# Substitutions in a minibinder against a tetratricopeptide repeat protein

The binder covered a mostly helical surface of a tetratricopeptide repeat protein from Acidobacteriota, where a hydrophobic patch of leucine, methionine and alanine lay among charged side chains and beside a short loop with exposed backbone. Nothing was tested at the bench, and all structures and effects on binding are a model's predictions.

Target sequence: MLKKLAETEEAEAFRDEVGGIPAREMLADLLLDTNRPEQALVEYQADLKFNPNRFNGLYGAAQAAQRTGKQEEANAYYLTLVKMCGDSDRPELQRAKSLIAGK

Starting binder, 80 residues: PSERVIRKLFLNLTSAYLEIGDEEGFEEAKEIFEQVYEVAKEEMSPEEIIDLAEEYFIKPLKEKGDPYAEERLEALREIV

The two are predicted to dock like this:
Amino acid sequence: MLKKLAETEEAEAFRDEVGGIPAREMLADLLLDTNRPEQALVEYQADLKFNPNRFNGLYGAAQAAQRTGKQEEANAYYLTLVKMCGDSDRPELQRAKSLIAGK
Amino acid sequence: PSERVIRKLFLNLTSAYLEIGDEEGFEEAKEIFEQVYEVAKEEMSPEEIIDLAEEYFIKPLKEKGDPYAEERLEALREIV
């Protein structure tokens, strides 16, 4: 059991690390990581209404859509990422470009 | 899911959705809490999840001046 004082200092460090991440995006990530992609997609879609230009939100939505068989929706999210980021060297963006270009 | 991920999520609830006296924001936060509980209950007891929510969600709300913090904590206890 963590002491309150130590937990407070640890929480402050975590907050600096994850500050600005929408809580609903974090919920969607958790759902995706625990193999609930259909629920994850619902939460990503809801979050995107308020946070439409977050890379991780769009990428997560694309992956959730893909894993639930909604490939057309996934491709739309990937296309949005490519348009938004242009020539970024992020691995996720290279994956998105590959999936859009693929057969 | 790790206790660390749940702590971070609860911390973000206080900054993302809840305003002093904003009941709609709490209903949304409560929905998120329910979904976290459904995932976390495989590895954590209801008491452990509530302890985390009290420490990382409710206590910060009280510190920000939410006069309904104790009522909100009780609402979360009714879910688990």

From the binder's first helix, Lys8 paired with target Glu17, Leu9 rested on target Met26 and Leu27, and Asn12 reached the loop. The second helix laid Ile32, Gln35 and Val39 across target Leu27 and Leu30, flanked by glutamates that met target Arg24 and Arg36. Each mutant was made from the best design so far, called the parent, and compared with it.

## p.Asn12Glu

With p.Asn12Glu, predicted affinity decreased sharply. Binder Asn12 had hydrogen-bonded to the backbone of target Ile21 while lying against target Ala23 and Met26. The mutant could not be placed reliably, perhaps because a carboxylate cannot donate a hydrogen bond as an amide can, and is costly to bury.

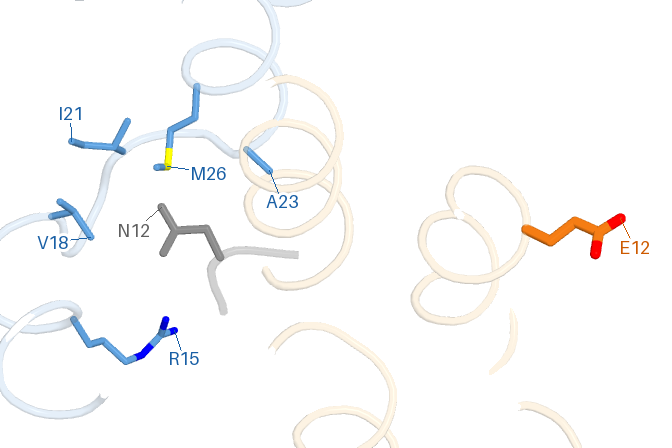
Binder p.Asn12Glu laid onto the parent's pose, with the old side chain gray, the new one orange, and target residues including Ile21, Ala23 and Met26 blue. In every panel, a dashed line is a polar contact in that particular model; the description keeps to bonds found in a majority of the models.

## p.Gln35Lys

The substitution p.Gln35Lys made the modelled interaction much stronger. The second-helix glutamine had leaned on target Leu27 and hydrogen-bonded to target Glu43. Lysine kept the leucine contact, lay against that glutamate and formed a salt bridge with it, which apparently outweighed the nearby positive charge of target Arg24. This mutant became the parent.

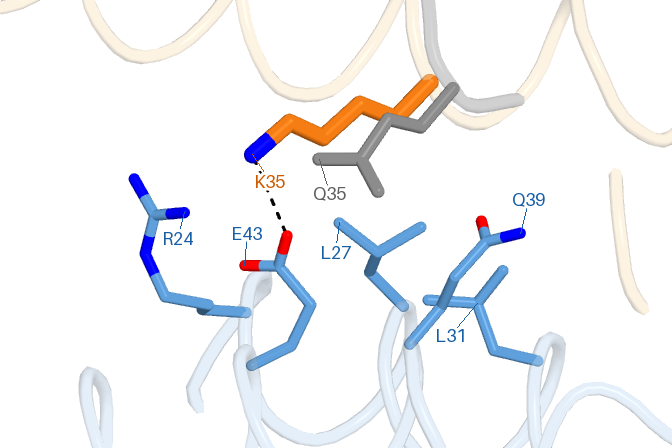
Binder p.Gln35Lys among target Arg24, Leu27 and Glu43.

## p.Glu48Arg

Predicted affinity was essentially unchanged by p.Glu48Arg. Neither side chain at this third-helix position held a lasting contact with the target, which probably explains why reversing the charge mattered so little. The parent was kept.

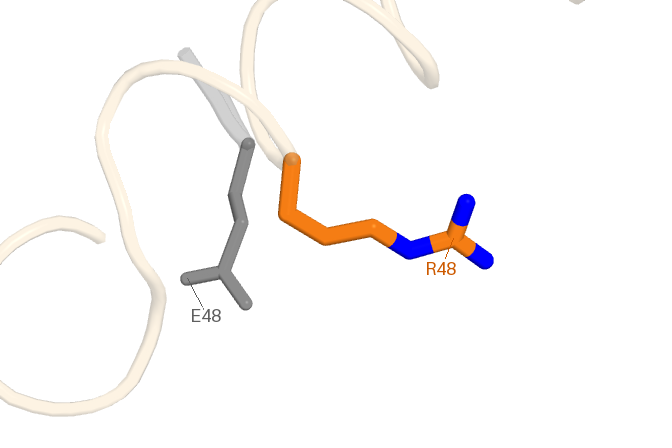
Binder p.Glu48Arg, with no target residue near enough to draw.

## p.Glu42Ala

After p.Glu42Ala, the modelled interaction was far weaker. Binder Glu42, late in the second helix, had formed a salt bridge with target Arg36. Alanine has neither the charge nor the reach for that, and the mutant's position became uncertain, suggesting that the pair had secured this end of the helix.

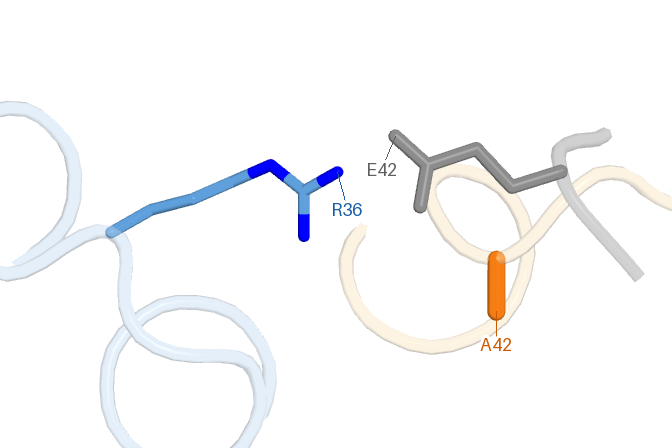
Binder p.Glu42Ala overlaid on the parent's pose beside target Arg36.

## p.Ile32Ser

A large decrease in predicted affinity followed p.Ile32Ser. From the second helix, the isoleucine had covered target Ala23, Arg24 and Leu27. No dependable docking emerged with serine, whose small polar side chain would presumably leave this largely nonpolar spot unfilled.

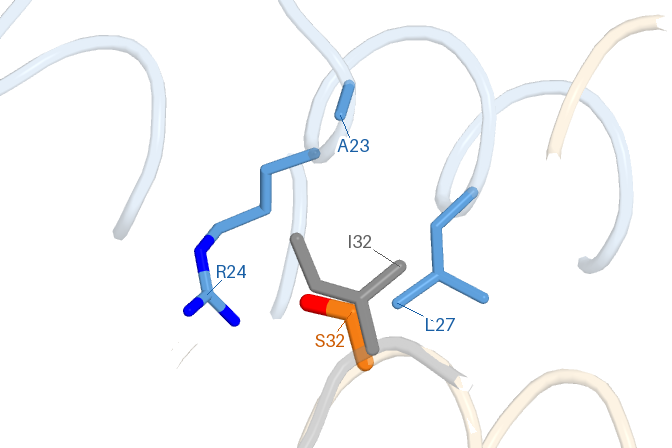
Binder p.Ile32Ser on the parent's pose, facing target Ala23, Arg24 and Leu27.

## p.Asn12Arg

The p.Asn12Arg mutant had a much weaker modelled interaction. In the parent, the asparagine still bonded to the backbone of target Ile21 and touched target Met26, but with arginine the binder had no clear placement. Since arginine can donate hydrogen bonds, the site seemed to need a compact or neutral side chain too.

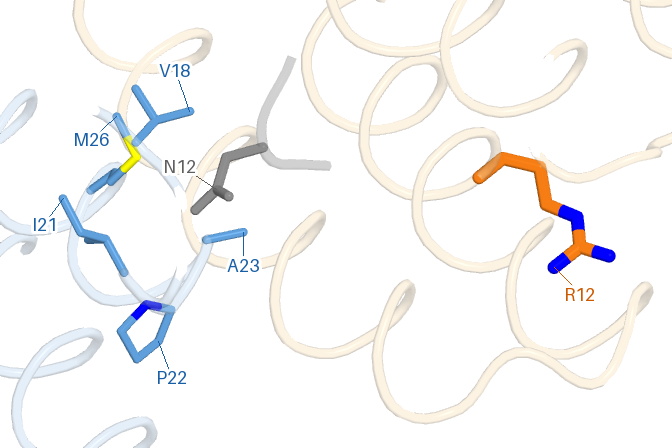
Binder p.Asn12Arg superposed on the parent's pose near target Ile21, Pro22 and Met26.

## p.Tyr56Leu

Predicted affinity decreased with p.Tyr56Leu. Neither the parent's third-helix tyrosine nor the leucine engaged the target consistently, so the contacts did not explain the cost of losing the aromatic ring and its hydroxyl. Tyrosine stayed.

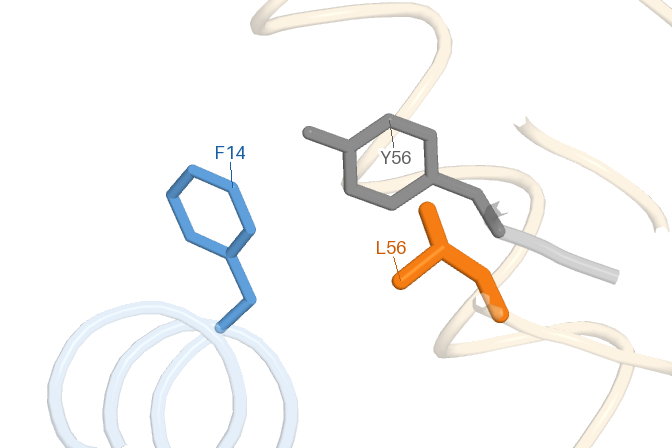
Binder p.Tyr56Leu with target Phe14.

## p.Tyr37Phe

Removing a hydroxyl through p.Tyr37Phe greatly weakened the modelled interaction. Binder Tyr37, on the second helix, had no persistent target contact, yet the mutant could not be positioned with confidence. The hydroxyl may have supported the binder's own fold, though the interface offered no evidence for that.

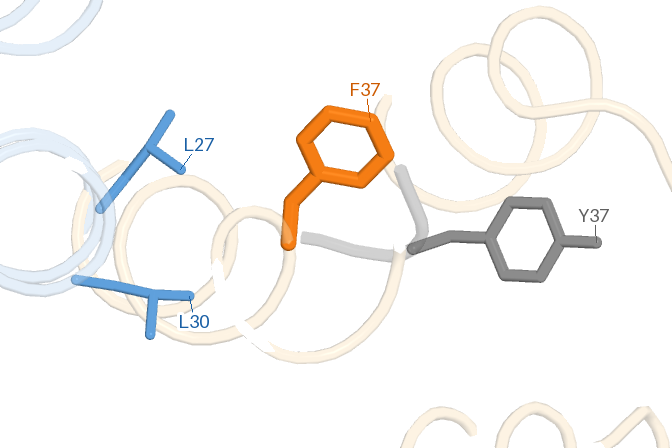
Binder p.Tyr37Phe on the parent's pose, with target Leu27 and Leu30.

## p.Leu11Thr, p.Glu43Asn and p.Lys64Ala

Together, p.Leu11Thr, p.Glu43Asn and p.Lys64Ala decreased predicted affinity steeply. Binder Leu11, on the first helix, had rested against target Arg15, while binder Glu43 and Lys64 had no regular partners across the interface. The mutant's placement was unreliable, and no single substitution could be blamed.

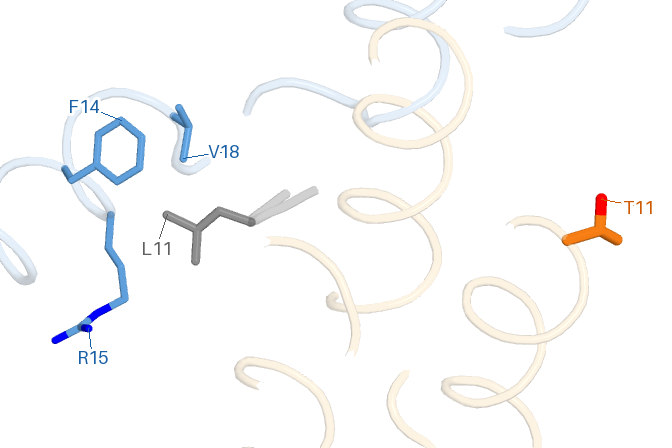
Binder p.Leu11Thr laid onto the parent's pose by target Phe14, Arg15 and Val18.

## p.Lys62Glu

The modelled interaction became far weaker with p.Lys62Glu. This third-helix lysine had made no stable contact with the target, but the mutant found no convincing orientation. The contacts left this unexplained, although the reversal might have upset charge balance within an already acidic binder.

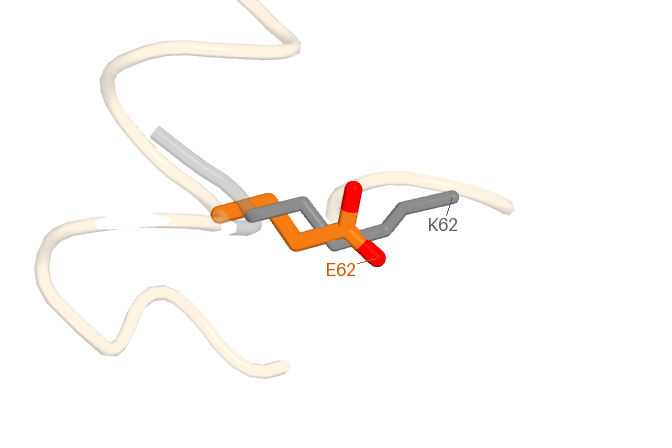
Binder p.Lys62Glu on the parent's pose, with no target residue within drawing range.

## p.Lys64Ala

On its own, p.Lys64Ala left predicted affinity about where it was. Neither residue at this third-helix position engaged the target steadily, although binder Lys8 gained packing against target Glu17. The substitution was not carried forward, and by itself it could not account for the earlier triple mutant's loss.

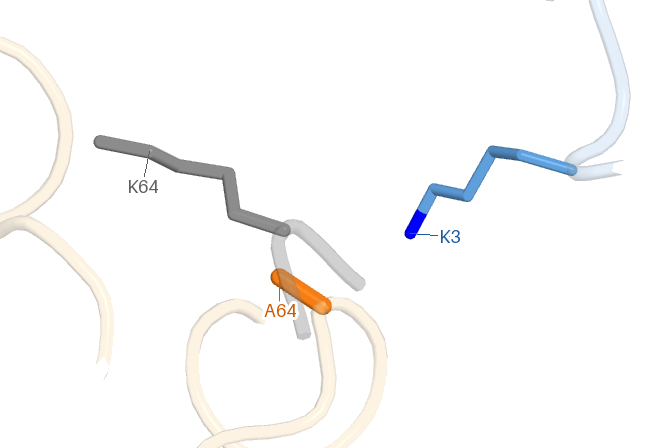
Binder p.Lys64Ala with target Lys3.

## p.Arg4Ala, p.Asn12Asp and p.Leu13Ile

Combining p.Arg4Ala, p.Asn12Asp and p.Leu13Ile in the first helix made the modelled interaction much weaker. Binder Arg4 had lacked a steady contact, and Leu13 had only grazed target Ala23. The mutant gave no trustworthy complex. Aspartate was the likeliest cause, since it matches asparagine's size but cannot donate a hydrogen bond to the backbone of target Ile21, though it was not tested alone.

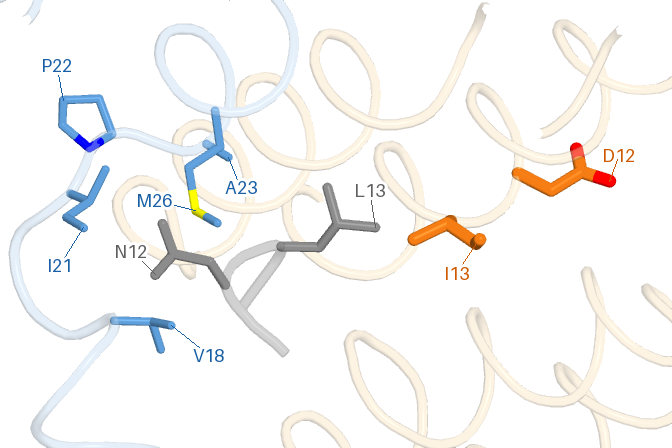
Binder p.Asn12Asp and p.Leu13Ile on the parent's pose near target Ile21, Ala23 and Met26.

## p.Val39Thr

Predicted affinity fell a long way with p.Val39Thr. The second-helix valine had nestled against target Leu30, Thr34 and Arg36, whereas the mutant could not be docked reliably. Threonine has almost the same shape, so the likely penalty was a hydroxyl sitting where a methyl group had been.

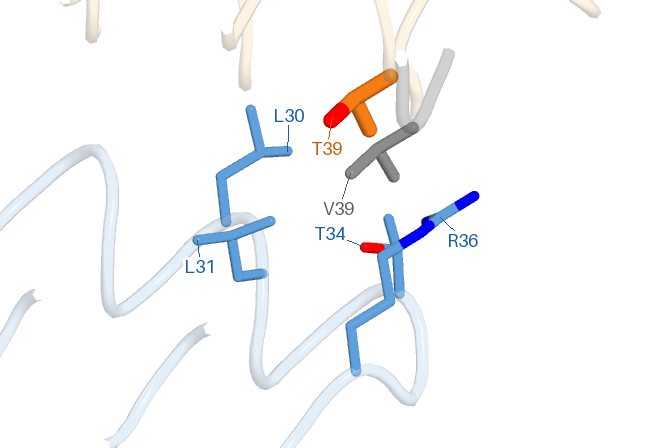
Binder p.Val39Thr overlaid on the parent's pose among target Leu30, Thr34 and Arg36.

## p.Leu11Glu, p.Ser15Asp and p.Lys64Ser

The mutant carrying p.Leu11Glu, p.Ser15Asp and p.Lys64Ser showed a far weaker modelled interaction. Binder position 11 lost its contact with target Arg15. Binder Ser15 had brushed target Ile21 and Ala23, whereas the aspartate sat against target Gly19, and binder position 64 remained unengaged.

The whole binder shifted, so that Glu28 lost its salt bridge to target Arg24, Ile32 left that same arginine, and Lys35 no longer lay against target Glu43. The added acids may have driven the movement, but their effects were not separated.

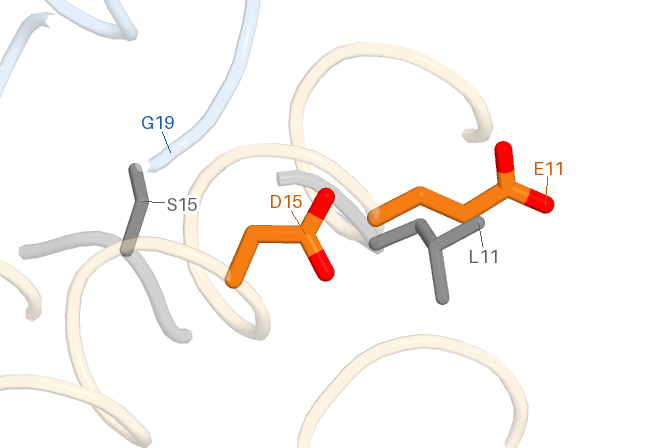
Binder p.Ser15Asp and p.Leu11Glu with target Gly19, the parent laid onto the new pose.

## p.Val5Thr

With p.Val5Thr came a large drop in predicted affinity. This first-helix valine had only skimmed target Leu30, yet the mutant lacked a well-defined position. Added polarity beside the hydrophobic patch may have been unfavorable, but so light a contact hardly explained the size of the loss.

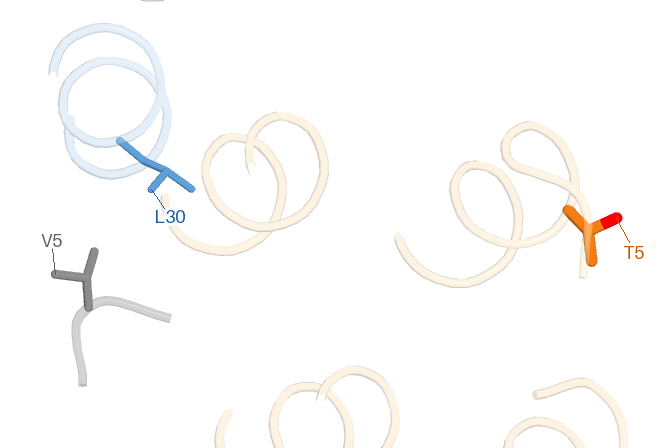
Binder p.Val5Thr on the parent's pose next to target Leu30.

## p.Glu28Ala

The substitution p.Glu28Ala weakened the modelled interaction severely. Binder Glu28, on the second helix, had formed a salt bridge with target Arg24, and without it the model could not settle on an arrangement. Nearby binder Glu31 apparently could not compensate for the missing carboxylate.

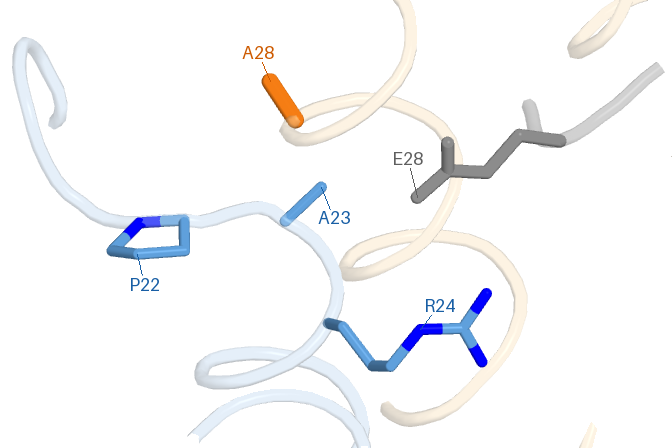
Binder p.Glu28Ala superposed on the parent's pose by target Pro22, Ala23 and Arg24.

## p.Arg4Lys, p.Ile32Val and p.Val39Ala

Predicted affinity decreased greatly when p.Arg4Lys, p.Ile32Val and p.Val39Ala were combined. Binder Arg4 had no fixed target partner, but Ile32 had covered target Ala23, Arg24 and Leu27, and Val39 had met target Leu30, Thr34 and Arg36. The mutant's placement was doubtful. Trimming both hydrophobic side chains plausibly loosened the fit, though each substitution's share was unknown.

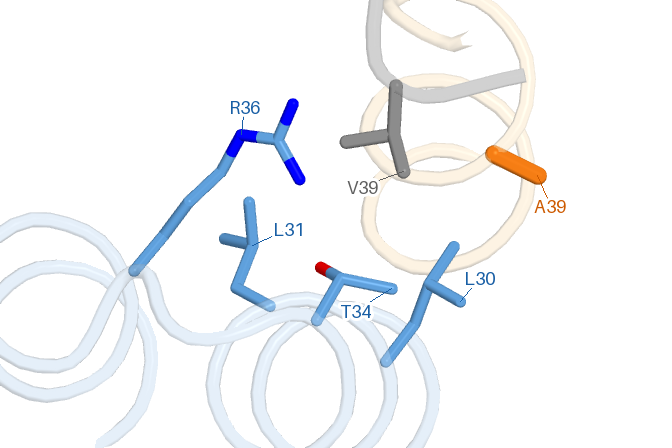
Binder p.Val39Ala on the parent's pose, facing target Leu30, Thr34 and Arg36.

## p.Leu11Thr, p.Glu43Asn and p.Glu48Arg

Together, p.Leu11Thr, p.Glu43Asn and p.Glu48Arg increased predicted affinity, and all were carried forward. Binder Thr11 kept the leucine's contact with target Arg15 and added target Phe14. Binder Asn43, like the glutamate before it, had no steady partner, while the previously unengaged position 48 now brought arginine near the like charge of target Lys3. Elsewhere, binder Arg4 and Arg7 settled against target Phe14, and Arg7 formed a salt bridge with target Glu10.

The broader first-helix contact may explain the gain, but no substitution earned the credit alone. By itself p.Glu48Arg had been neutral, and the other two had fared badly alongside p.Lys64Ala, so the effect seemed to depend on the combination.

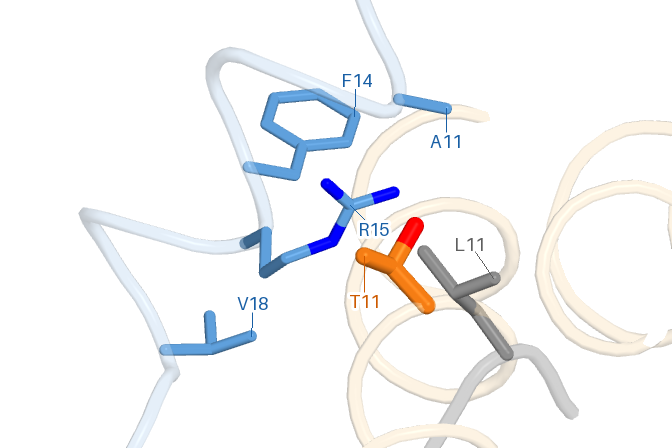
Binder p.Leu11Thr among target Ala11, Phe14, Arg15 and Val18.

## The resulting design

The best design carried p.Leu11Thr, p.Gln35Lys, p.Glu43Asn and p.Glu48Arg. Its predicted affinity was far above that of the starting binder, and its interface was modelled with confidence.

Final sequence: PSERVIRKLFTNLTSAYLEIGDEEGFEEAKEIFEKVYEVAKENMSPERIIDLAEEYFIKPLKEKGDPYAEERLEALREIV

In this complex the third helix also met the target. Binder Glu55 formed a salt bridge with target Lys4 and, like binder Lys59, hydrogen-bonded to target Thr8. Binder Tyr56 hydrogen-bonded to target Glu10 and lay against target Ala11 and Phe14, a possible clue to why leucine had served less well.

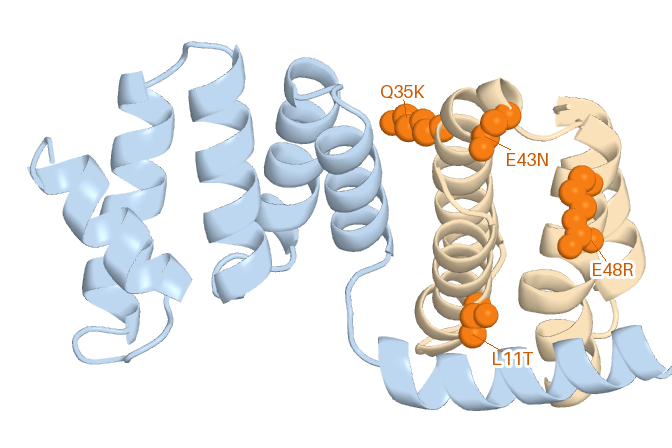
The whole final complex, with the target pale blue, the binder pale orange and the side chains that differ from the start as orange spheres.

## What this target wanted from a binder

The predictions favored a second helix with nonpolar, space-filling Ile32 and Val39 over target Leu27 and Leu30, framed by complementary charges: binder Glu28 for target Arg24, Glu42 for target Arg36, and Lys35 for target Glu43. On the first helix they favored the small neutral amide of Asn12 against the target's loop backbone. Coverage of target Phe14 by binder Arg4, Arg7, Thr11 and Tyr56 accompanied the best result, although Thr11 was favored in only one combination.

The predictions argued against charge at binder position 12, smaller or more polar residues at 32 and 39, threonine at 5, and removal of the acids at 28 and 42. A mutant with acids at binder positions 11 and 15 also fared poorly. They favored keeping binder Tyr37, Tyr56 and Lys62 as well, so the absence of a steady target contact did not make a position safe to change.